The target is an HTH dtxR-type domain-containing protein from Hornefia.

Target sequence: MKLTSSHLKYLLAIYEIAKETPEVSSSGIARKLSVSKPSVSTMLVSLQERGFLVKERYGKVHLTDSGYQIARRISENVDTLVDNLPKTGLALTSGEIHAIACIVATEMPDKNFTSV

Starting nanobody, numbered sequentially along the chain: QVQLQESGGGLVQAGGSLRLSCAASGRTFRVYNMGWFRQAPGKEREFVATINWNGSSTYYTDSVKGRFTISRDNAKNTVYLQMNSLKPDDTAVYYCAALPVFYGPFDSEEDYEYWGQGTQVTVSS

Backbone model:
Amino acid sequence: MKLTSSHLKYLLAIYEIAKETPEVSSSGIARKLSVSKPSVSTMLVSLQERGFLVKERYGKVHLTDSGYQIARRISENVDTLVDNLPKTGLALTSGEIHAIACIVATEMPDKNFTSV
Amino acid sequence: QVQLQESGGGLVQAGGSLRLSCAASGRTFRVYNMGWFRQAPGKEREFVATINWNGSSTYYTDSVKGRFTISRDNAKNTVYLQMNSLKPDDTAVYYCAALPVFYGPFDSEEDYEYWGQGTQVTVSS
């Protein structure tokens, strides 16, 4: 089963939200990713069918152990990039640094993710 | 670090078409979701359309859905708004704006980091 960059972006977004709040909502995901609520609903169904999260009532979402493992490893790559991008000497805002890190981590994932 | 400049505005009759362009300068254009906003005389600026950083996702406010198409050409650092079936109610100054990926809601102007100067679109009846 192959994960797309869109799958990885959602898993990362859910992981990041979960670090700040006890519950992750579909509206919170839509806000984080700048996508519509119907798009979130469709993707959450897909990720649940693949075993990476569970949808609860009222739009709440929880990662499974396998979803968490993927999201955490992506987040570690994001943190590494965030720590090192300023060292390049490029004049980047904090928003740009985080955006670049997330794009790289989800578009060029560790090859191990392709076997999940 | 990004500078935005709109063009392509003008006067057009109702039912006509215009294509707006937003030229971006700067090396970081590709990490931004891009949006179009508009401001009619005496009204607050409102969201029109957005396209994500790689062009794979778009969203439109209800009043323009089916008539307007947002697109981007990352090789040219340019965003477009194709406006068809124009109505007098579409008359406004149109602004291009840039929002970093993973940063917040695309329909709230408060999170957009960079803005163009605006281009006037006037639709006569």
């Amino acid at each position: 089963m192959k994960l797309t960059s869109s799958h990885l972006k959602y898993l990362l977004a859910i992981y990041e939200i979960a670090k700040e709040t006890p519950e992750v909502s579909s509206s919170g995901i839509a806000r984080k990713l700048s996508v519509s609520k119907p798009s979130v609903s469709t993707m959450l169904v897909s990720l649940q069918e693949r075993g990476f999260l569970v949808k609860e009532r009222y739009g709440k979402v929880h990662l499974t152990d396998s979803g968490y493992q993927i999201a955490r490893r992506i987040s570690e790559n994001v943190d590494t990039l965030v720590d090192n991008l300023p060292k390049t000497g490029l004049a980047l805002t904090s928003g740009e640094i985080h955006a670049i890190a997330c794009i790289v981590a989800t578009e060029m994932p560790d090859k191990n993710f392709t076997s999940v | 670090q990004v500078q935005l400049q709109e063009s392509g505005g003008g006067l057009v009759q109702a039912g006509g078409s215009l294509r707006l362009s937003c030229a971006a300068s700067g090396r970081t254009f590709r990490v931004y979701n891009m949006g179009w906003f508009r401001q009619a005389p005496g009204k607050e600026r409102e969201f029109v359309a957005t396209i994500n950083w790689n062009g794979s996702s778009t969203y439109y406010t209800d009043s323009v859905k089916g008539r307007f198409t947002i697109s981007r050409d990352n090789a040219k650092n340019t965003v477009y708004l194709q406006m068809n079936s124009l109505k007098p109610d579409d008359t406004a100054v149109y602004y291009c704006a840039a929002l970093p990926v993973f940063y917040g809601p695309f329909d709230s102007e408060e999170d957009y980091e960079y803005w163009g100067q605006g281009t006037q679109v006037t639709v006569s009846s």

All structures and outcomes here come from computation, not from measurements of binding.

## Step 1: Four positions

Q: The nanobody's Arg27 touches target Leu90, Thr28 hydrogen-bonds to target Glu96, Phe102 nestles among target Lys9, Leu12, Lys32, Leu33 and Cys102, and Pro105 meets target Arg31. Is Arg27→Tyr + Thr28→Asp + Phe102→Tyr + Pro105→Asp a predicted improvement over the starting design?

A: No, it's a step backward, with no reliable pose. Asp28 might repel target Glu96, but no single change can be blamed.

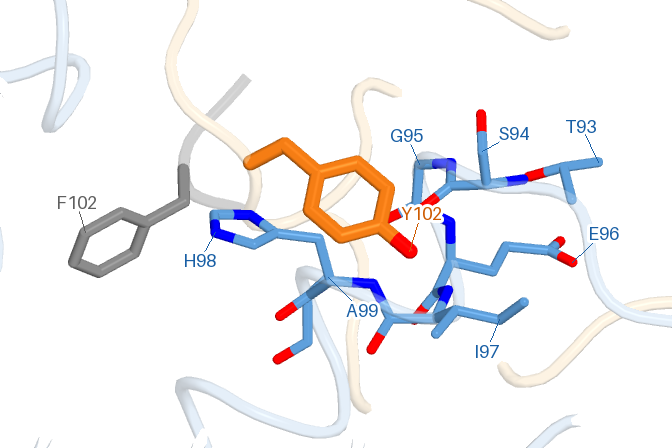
Phe102→Tyr overlaid on the earlier pose near target Gly95, His98 and Ala99, with the old side chain gray, the new one orange and target residues blue. Throughout, dashed lines are the polar contacts of just the one model drawn; some don't hold up in repeat predictions, and the text doesn't count them.

## Step 2: Position 106

Q: Phe106, in CDR3, rests against the target's loop residues Ser34 and Val35. What happens to predicted binding with Phe106→Leu?

A: It deteriorates, and the binder's placement becomes uncertain. Leucine is also hydrophobic, but this loop may prefer a broad, flat ring.

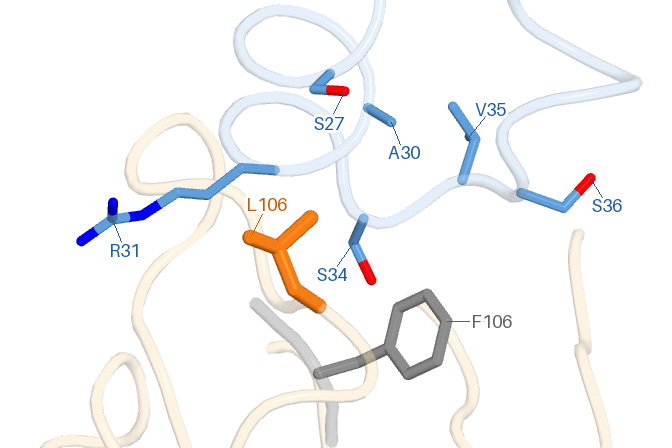
Phe106→Leu beside target Ser34, Val35 and Ser36.

## Step 3: Position 100

Q: Pro100, in CDR3, touches Gly95 on a target helix. Is Pro100→Arg a predicted upgrade?

A: No, a downgrade, with no dependable pose. Although target Glu96 is nearby, a long, charged side chain may be hard to accommodate against this helix.

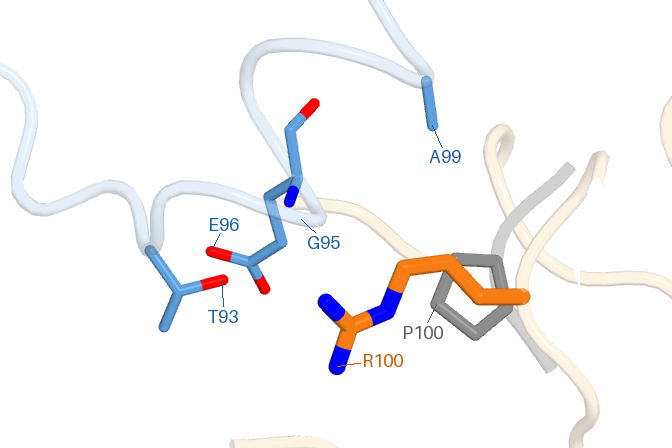
Pro100→Arg near target Gly95, Glu96 and Ala99.

## Step 4: Position 100

Q: Pro100 still touches only target Gly95. What is the expected outcome of Pro100→Leu?

A: Probably improved binding, so the change is carried forward. Leu100 reaches target Gly95, Glu96 and Ala99, likely covering more of the helix with nonpolar surface. Elsewhere, Phe102 loses touch with target Leu12, and the binder's Glu113 no longer sits near the like-charged target Glu96, which may also help.

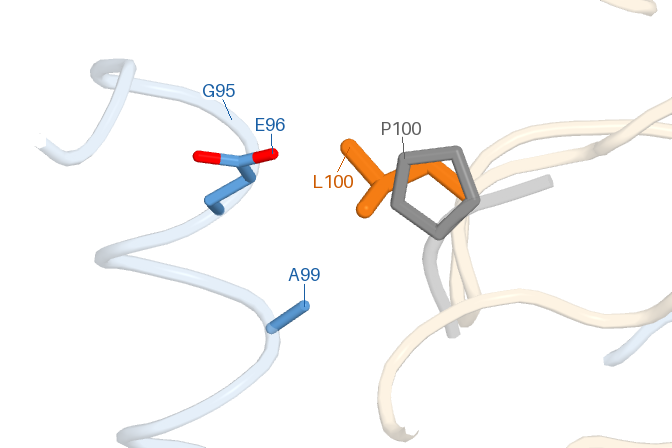
Pro100→Leu with target Gly95, Glu96 and Ala99.

## Step 5: Position 105

Q: Pro105, in CDR3, leans on target Arg31. Does Pro105→Val make a better binder in the predictions?

A: No, a much worse one, without a credible pose. Valine branches close to the backbone, which may disturb the shape of this stretch of CDR3.

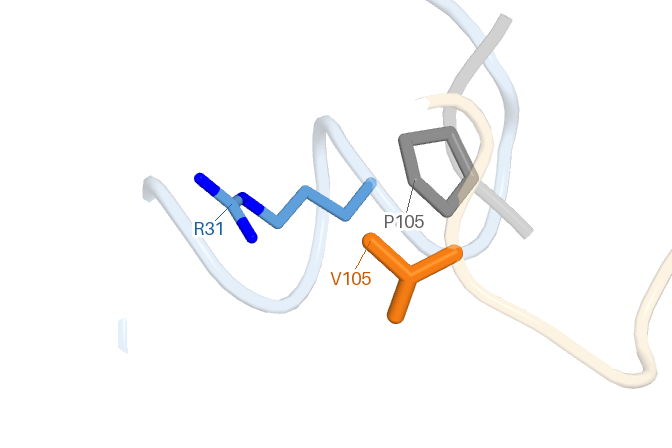
Pro105→Val beside target Arg31.

## Step 6: Four positions

Q: Arg27 grazes target Leu90, Tyr32 hydrogen-bonds to target Glu96, Leu99 brushes target Ser34, and Leu100 covers target Gly95, Glu96 and Ala99. Is Arg27→Leu + Tyr32→Phe + Leu99→Phe + Leu100→Ile a predicted improvement over the best design so far?

A: No, it's a large step backward, and no convincing complex emerges. Phe32 lacks the hydroxyl that can bond to target Glu96, a plausible cost, though the other changes may matter as much.

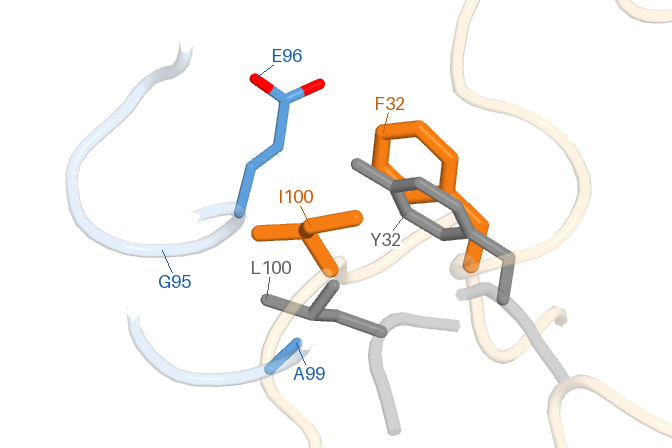
Leu100→Ile + Tyr32→Phe near target Gly95, Glu96 and Ala99.

## Step 7: Position 104

Q: The backbone of Gly104, in CDR3, hydrogen-bonds to target Ser34. What happens to predicted binding with Gly104→Phe?

A: It deteriorates sharply, leaving the pose uncertain. Having no side chain, glycine can approach closely and bend in unusual ways, and a bulky ring probably prevents that.

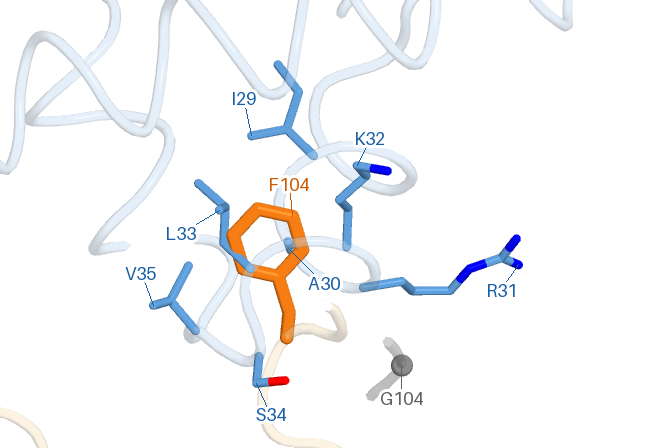
Gly104→Phe overlaid on the earlier pose near target Lys32, Leu33 and Ser34.

## Step 8: Position 53

Q: Trp53, in CDR2, lies against the target's helical Ile103 and Glu107. Is Trp53→Arg a predicted upgrade?

A: No, a steep downgrade, with no trustworthy pose. Arginine could in principle pair with target Glu107, but in this design that may not make up for losing the large ring.

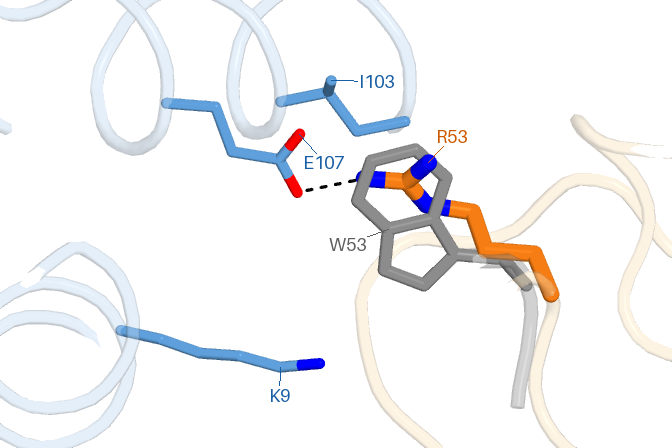
Trp53→Arg with target Lys9, Ile103 and Glu107.

## Step 9: Four positions

Q: Asn33 hydrogen-bonds to target Ser34, Val101 touches target Ala99 and Ile103, Phe102 meets target Lys9, Leu33 and Cys102, and Phe106 rests on target Ser34 and Val35. What is the expected outcome of Asn33→Asp + Val101→Glu + Phe102→Leu + Phe106→Asp?

A: Probably greatly diminished binding, with the placement unresolved. Three new negative charges, two replacing hydrophobic contacts, could be costly to bury, but their effects cannot be separated.

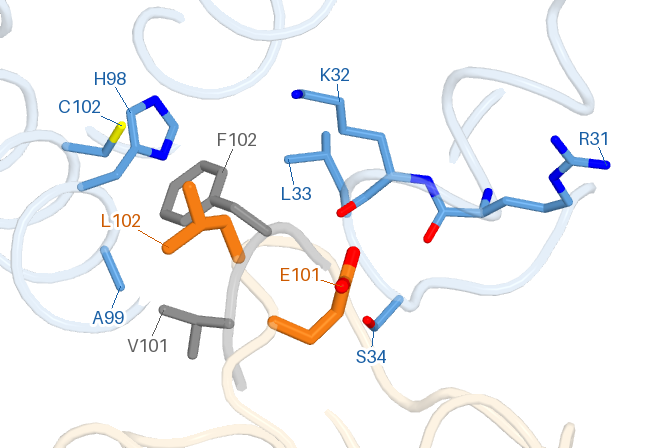
Phe102→Leu + Val101→Glu overlaid on the earlier pose near target Leu33, Ala99 and Cys102.

## Step 10: Four positions

Q: Tyr32 hydrogen-bonds to target Glu96, and Gly104 to target Ser34. Trp53 covers target Ile103 and Glu107, while Tyr59 touches target Val35 and Ser36, hydrogen-bonding to the latter's backbone. Does Tyr32→Arg + Trp53→Asp + Tyr59→Trp + Gly104→Tyr make a better binder in the predictions?

A: No, a far worse one, again lacking a reliable pose. A ring at 104 echoes step 7, and Asp53 might repel target Glu107, but neither is tested alone here.

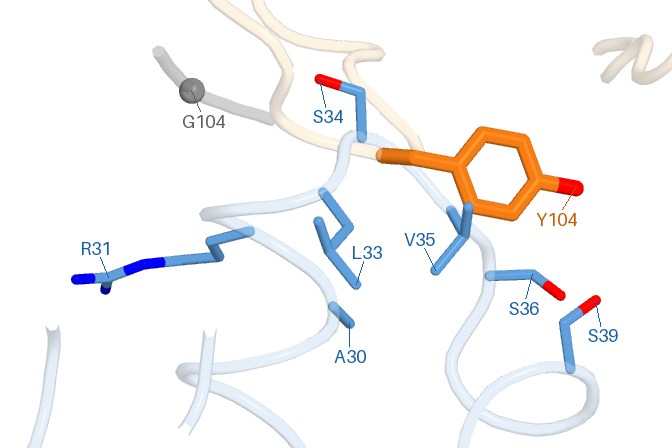
Gly104→Tyr overlaid on the earlier pose near target Leu33, Ser34 and Val35.

## Step 11: Position 106

Q: Phe106 sits against target Ser34 and Val35. Is Phe106→Tyr a predicted improvement over the best design so far?

A: Yes, an improvement, and it joins Leu100. Tyr106 touches the same residues, so the contacts don't explain the gain. Perhaps the hydroxyl suits a partly exposed spot while the ring preserves the packing.

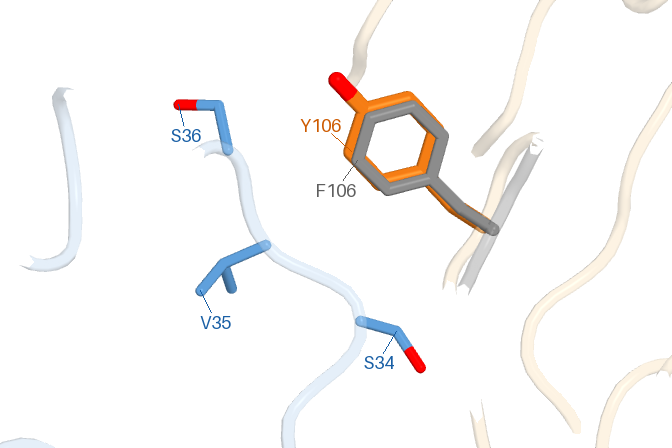
Phe106→Tyr with target Ser34, Val35 and Ser36.

## Step 12: Position 101

Q: Val101, in CDR3, fits against the target's helical Ala99 and Ile103. What happens to predicted binding with Val101→Ile?

A: It deteriorates greatly. Ile101 keeps the same partners, so the cause is unclear, though there may be no room for an extra carbon.

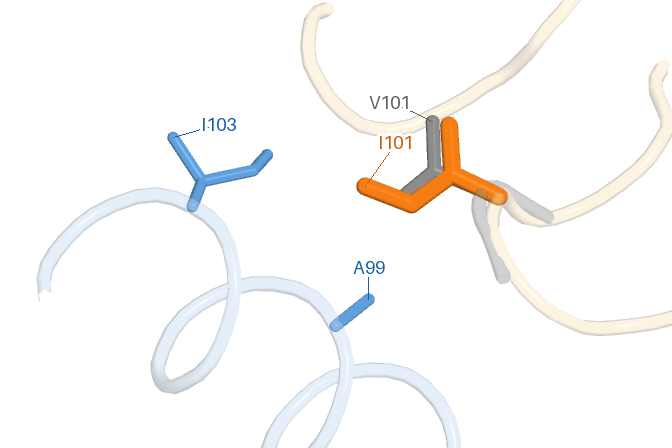
Val101→Ile against target Ala99 and Ile103.

## Step 13: Position 106

Q: Tyr106 covers target Ser34 and Val35. Is Tyr106→Val a predicted upgrade?

A: No, a major downgrade. Val106 reaches only target Ser34, and Tyr59 also loses its contact with target Val35. Together with the leucine result, this suggests that covering the loop takes an aromatic ring.

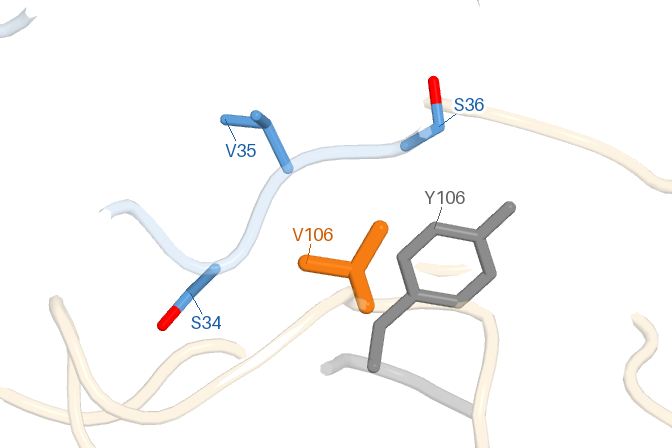
Tyr106→Val with target Ser34, Val35 and Ser36.

## Step 14: Position 102

Q: Phe102, in CDR3, presses against target Lys9, Leu33 and Cys102. What is the expected outcome of Phe102→Asn?

A: Probably improved binding, and the change is adopted. Asn102 only skims target Lys32, Leu33 and Cys102. Val31 gains a contact with target Ile100, but Val101 loses target Ala99, and Tyr103 loses a backbone hydrogen bond with target Lys32. These contacts don't readily explain the gain, though the ring appears dispensable here.

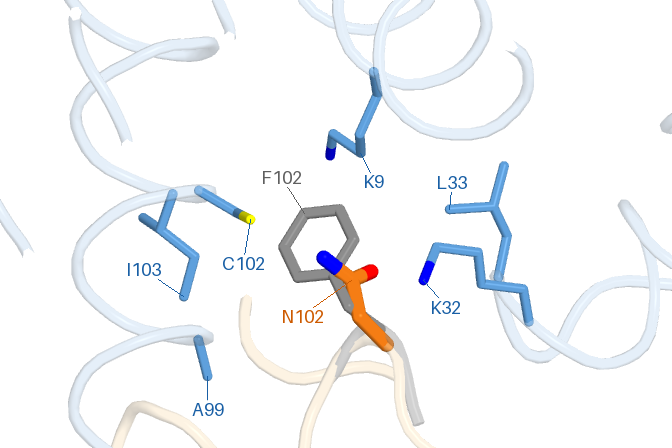
Phe102→Asn among target Lys9, Lys32, Leu33 and Cys102.

## Step 15: Position 31

Q: Val31, in CDR1, touches target Ile100 and Ile103. Does Val31→Lys make a better binder in the predictions?

A: No, a much worse one, with no dependable placement. The isoleucines form a greasy patch that probably offers nothing to offset lysine's charge.

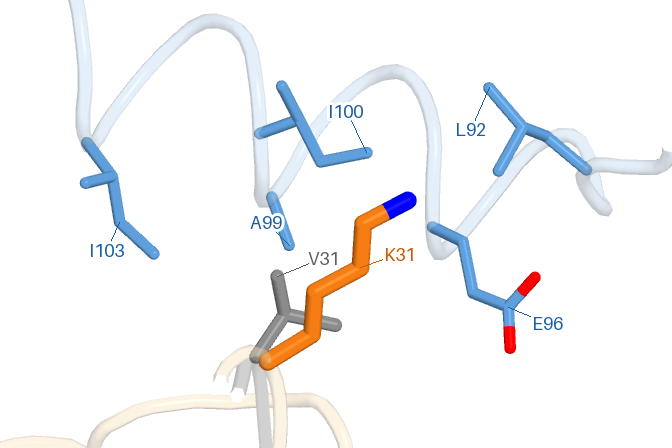
Val31→Lys overlaid on the earlier pose near target Ala99, Ile100 and Ile103.

## Step 16: Four positions

Q: Arg30 has no lasting target contact, Trp53 lies on target Ile103 and Glu107, Asn102 skims target Lys32, Leu33 and Cys102, and Pro105 meets target Arg31. Is Arg30→Gly + Trp53→Arg + Asn102→Phe + Pro105→Ser a predicted improvement over the best design so far?

A: Yes, an improvement, and all four are kept. Gly30 makes no steady contact. Arg53 touches target Ile103 and forms a salt bridge with target Glu107, and Phe102 returns to target Lys9, Leu33 and Cys102. Ser105 rests on target Arg31 and bonds to it backbone to backbone, probably using the amide hydrogen that proline lacks.

The binder's Asp111 also gains a salt bridge with target Arg31, and the Val101 and Tyr103 contacts lost in step 14 return. No single change can take the credit. Trp53→Arg alone fared badly in step 8, so its effect likely depends on the surrounding sequence.

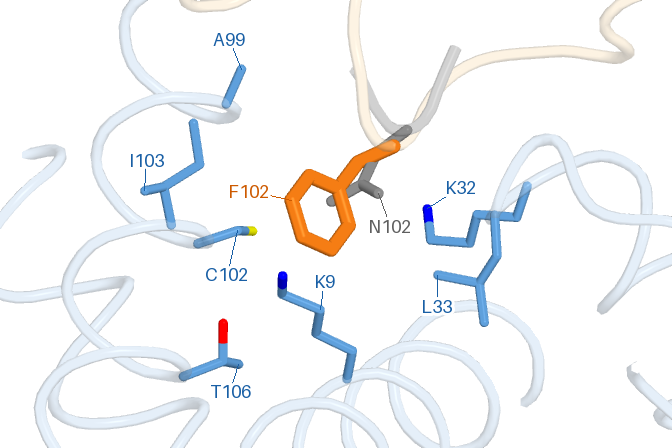
Asn102→Phe among target Lys9, Leu33 and Cys102.

## What the target wants

The overall best design comes from step 16 and carries Arg30→Gly + Trp53→Arg + Pro100→Leu + Pro105→Ser + Phe106→Tyr. It is predicted to bind far better than the start, with a confidently modelled interface.

Final sequence: QVQLQESGGGLVQAGGSLRLSCAASGRTFGVYNMGWFRQAPGKEREFVATINRNGSSTYYTDSVKGRFTISRDNAKNTVYLQMNSLKPDDTAVYYCAALLVFYGSYDSEEDYEYWGQGTQVTVSS

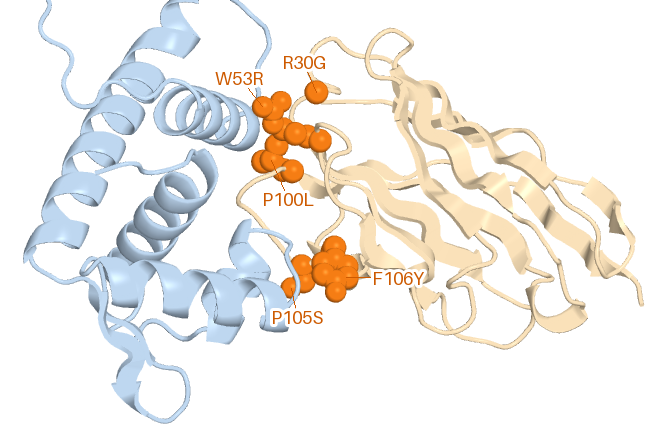
The final complex, with the target pale blue, the binder pale orange and side chains that differ from the start as orange spheres.

Along the target helix from Gly95 to Glu107, the predictions favor closely fitted nonpolar side chains: leucine at binder position 100 and valine at 31 and 101. The binder's Thr28 and Tyr32 supply hydrogen bonds to target Glu96.

Along the target's stretch from Arg31 to Ser36, they favor glycine at binder position 104 and an aromatic ring at 106, preferably tyrosine. The binder's Asn33, Tyr59 and backbone from 103 to 105 provide hydrogen bonds there. Arg53 and Ser105 are supported only in combination, and position 102 can take phenylalanine or asparagine, depending on context.

The predictions argue against long, positively charged side chains at binder positions 31 and 100, extra bulk at 101 or 104, valine at 105, and leucine or valine in place of the ring at 106.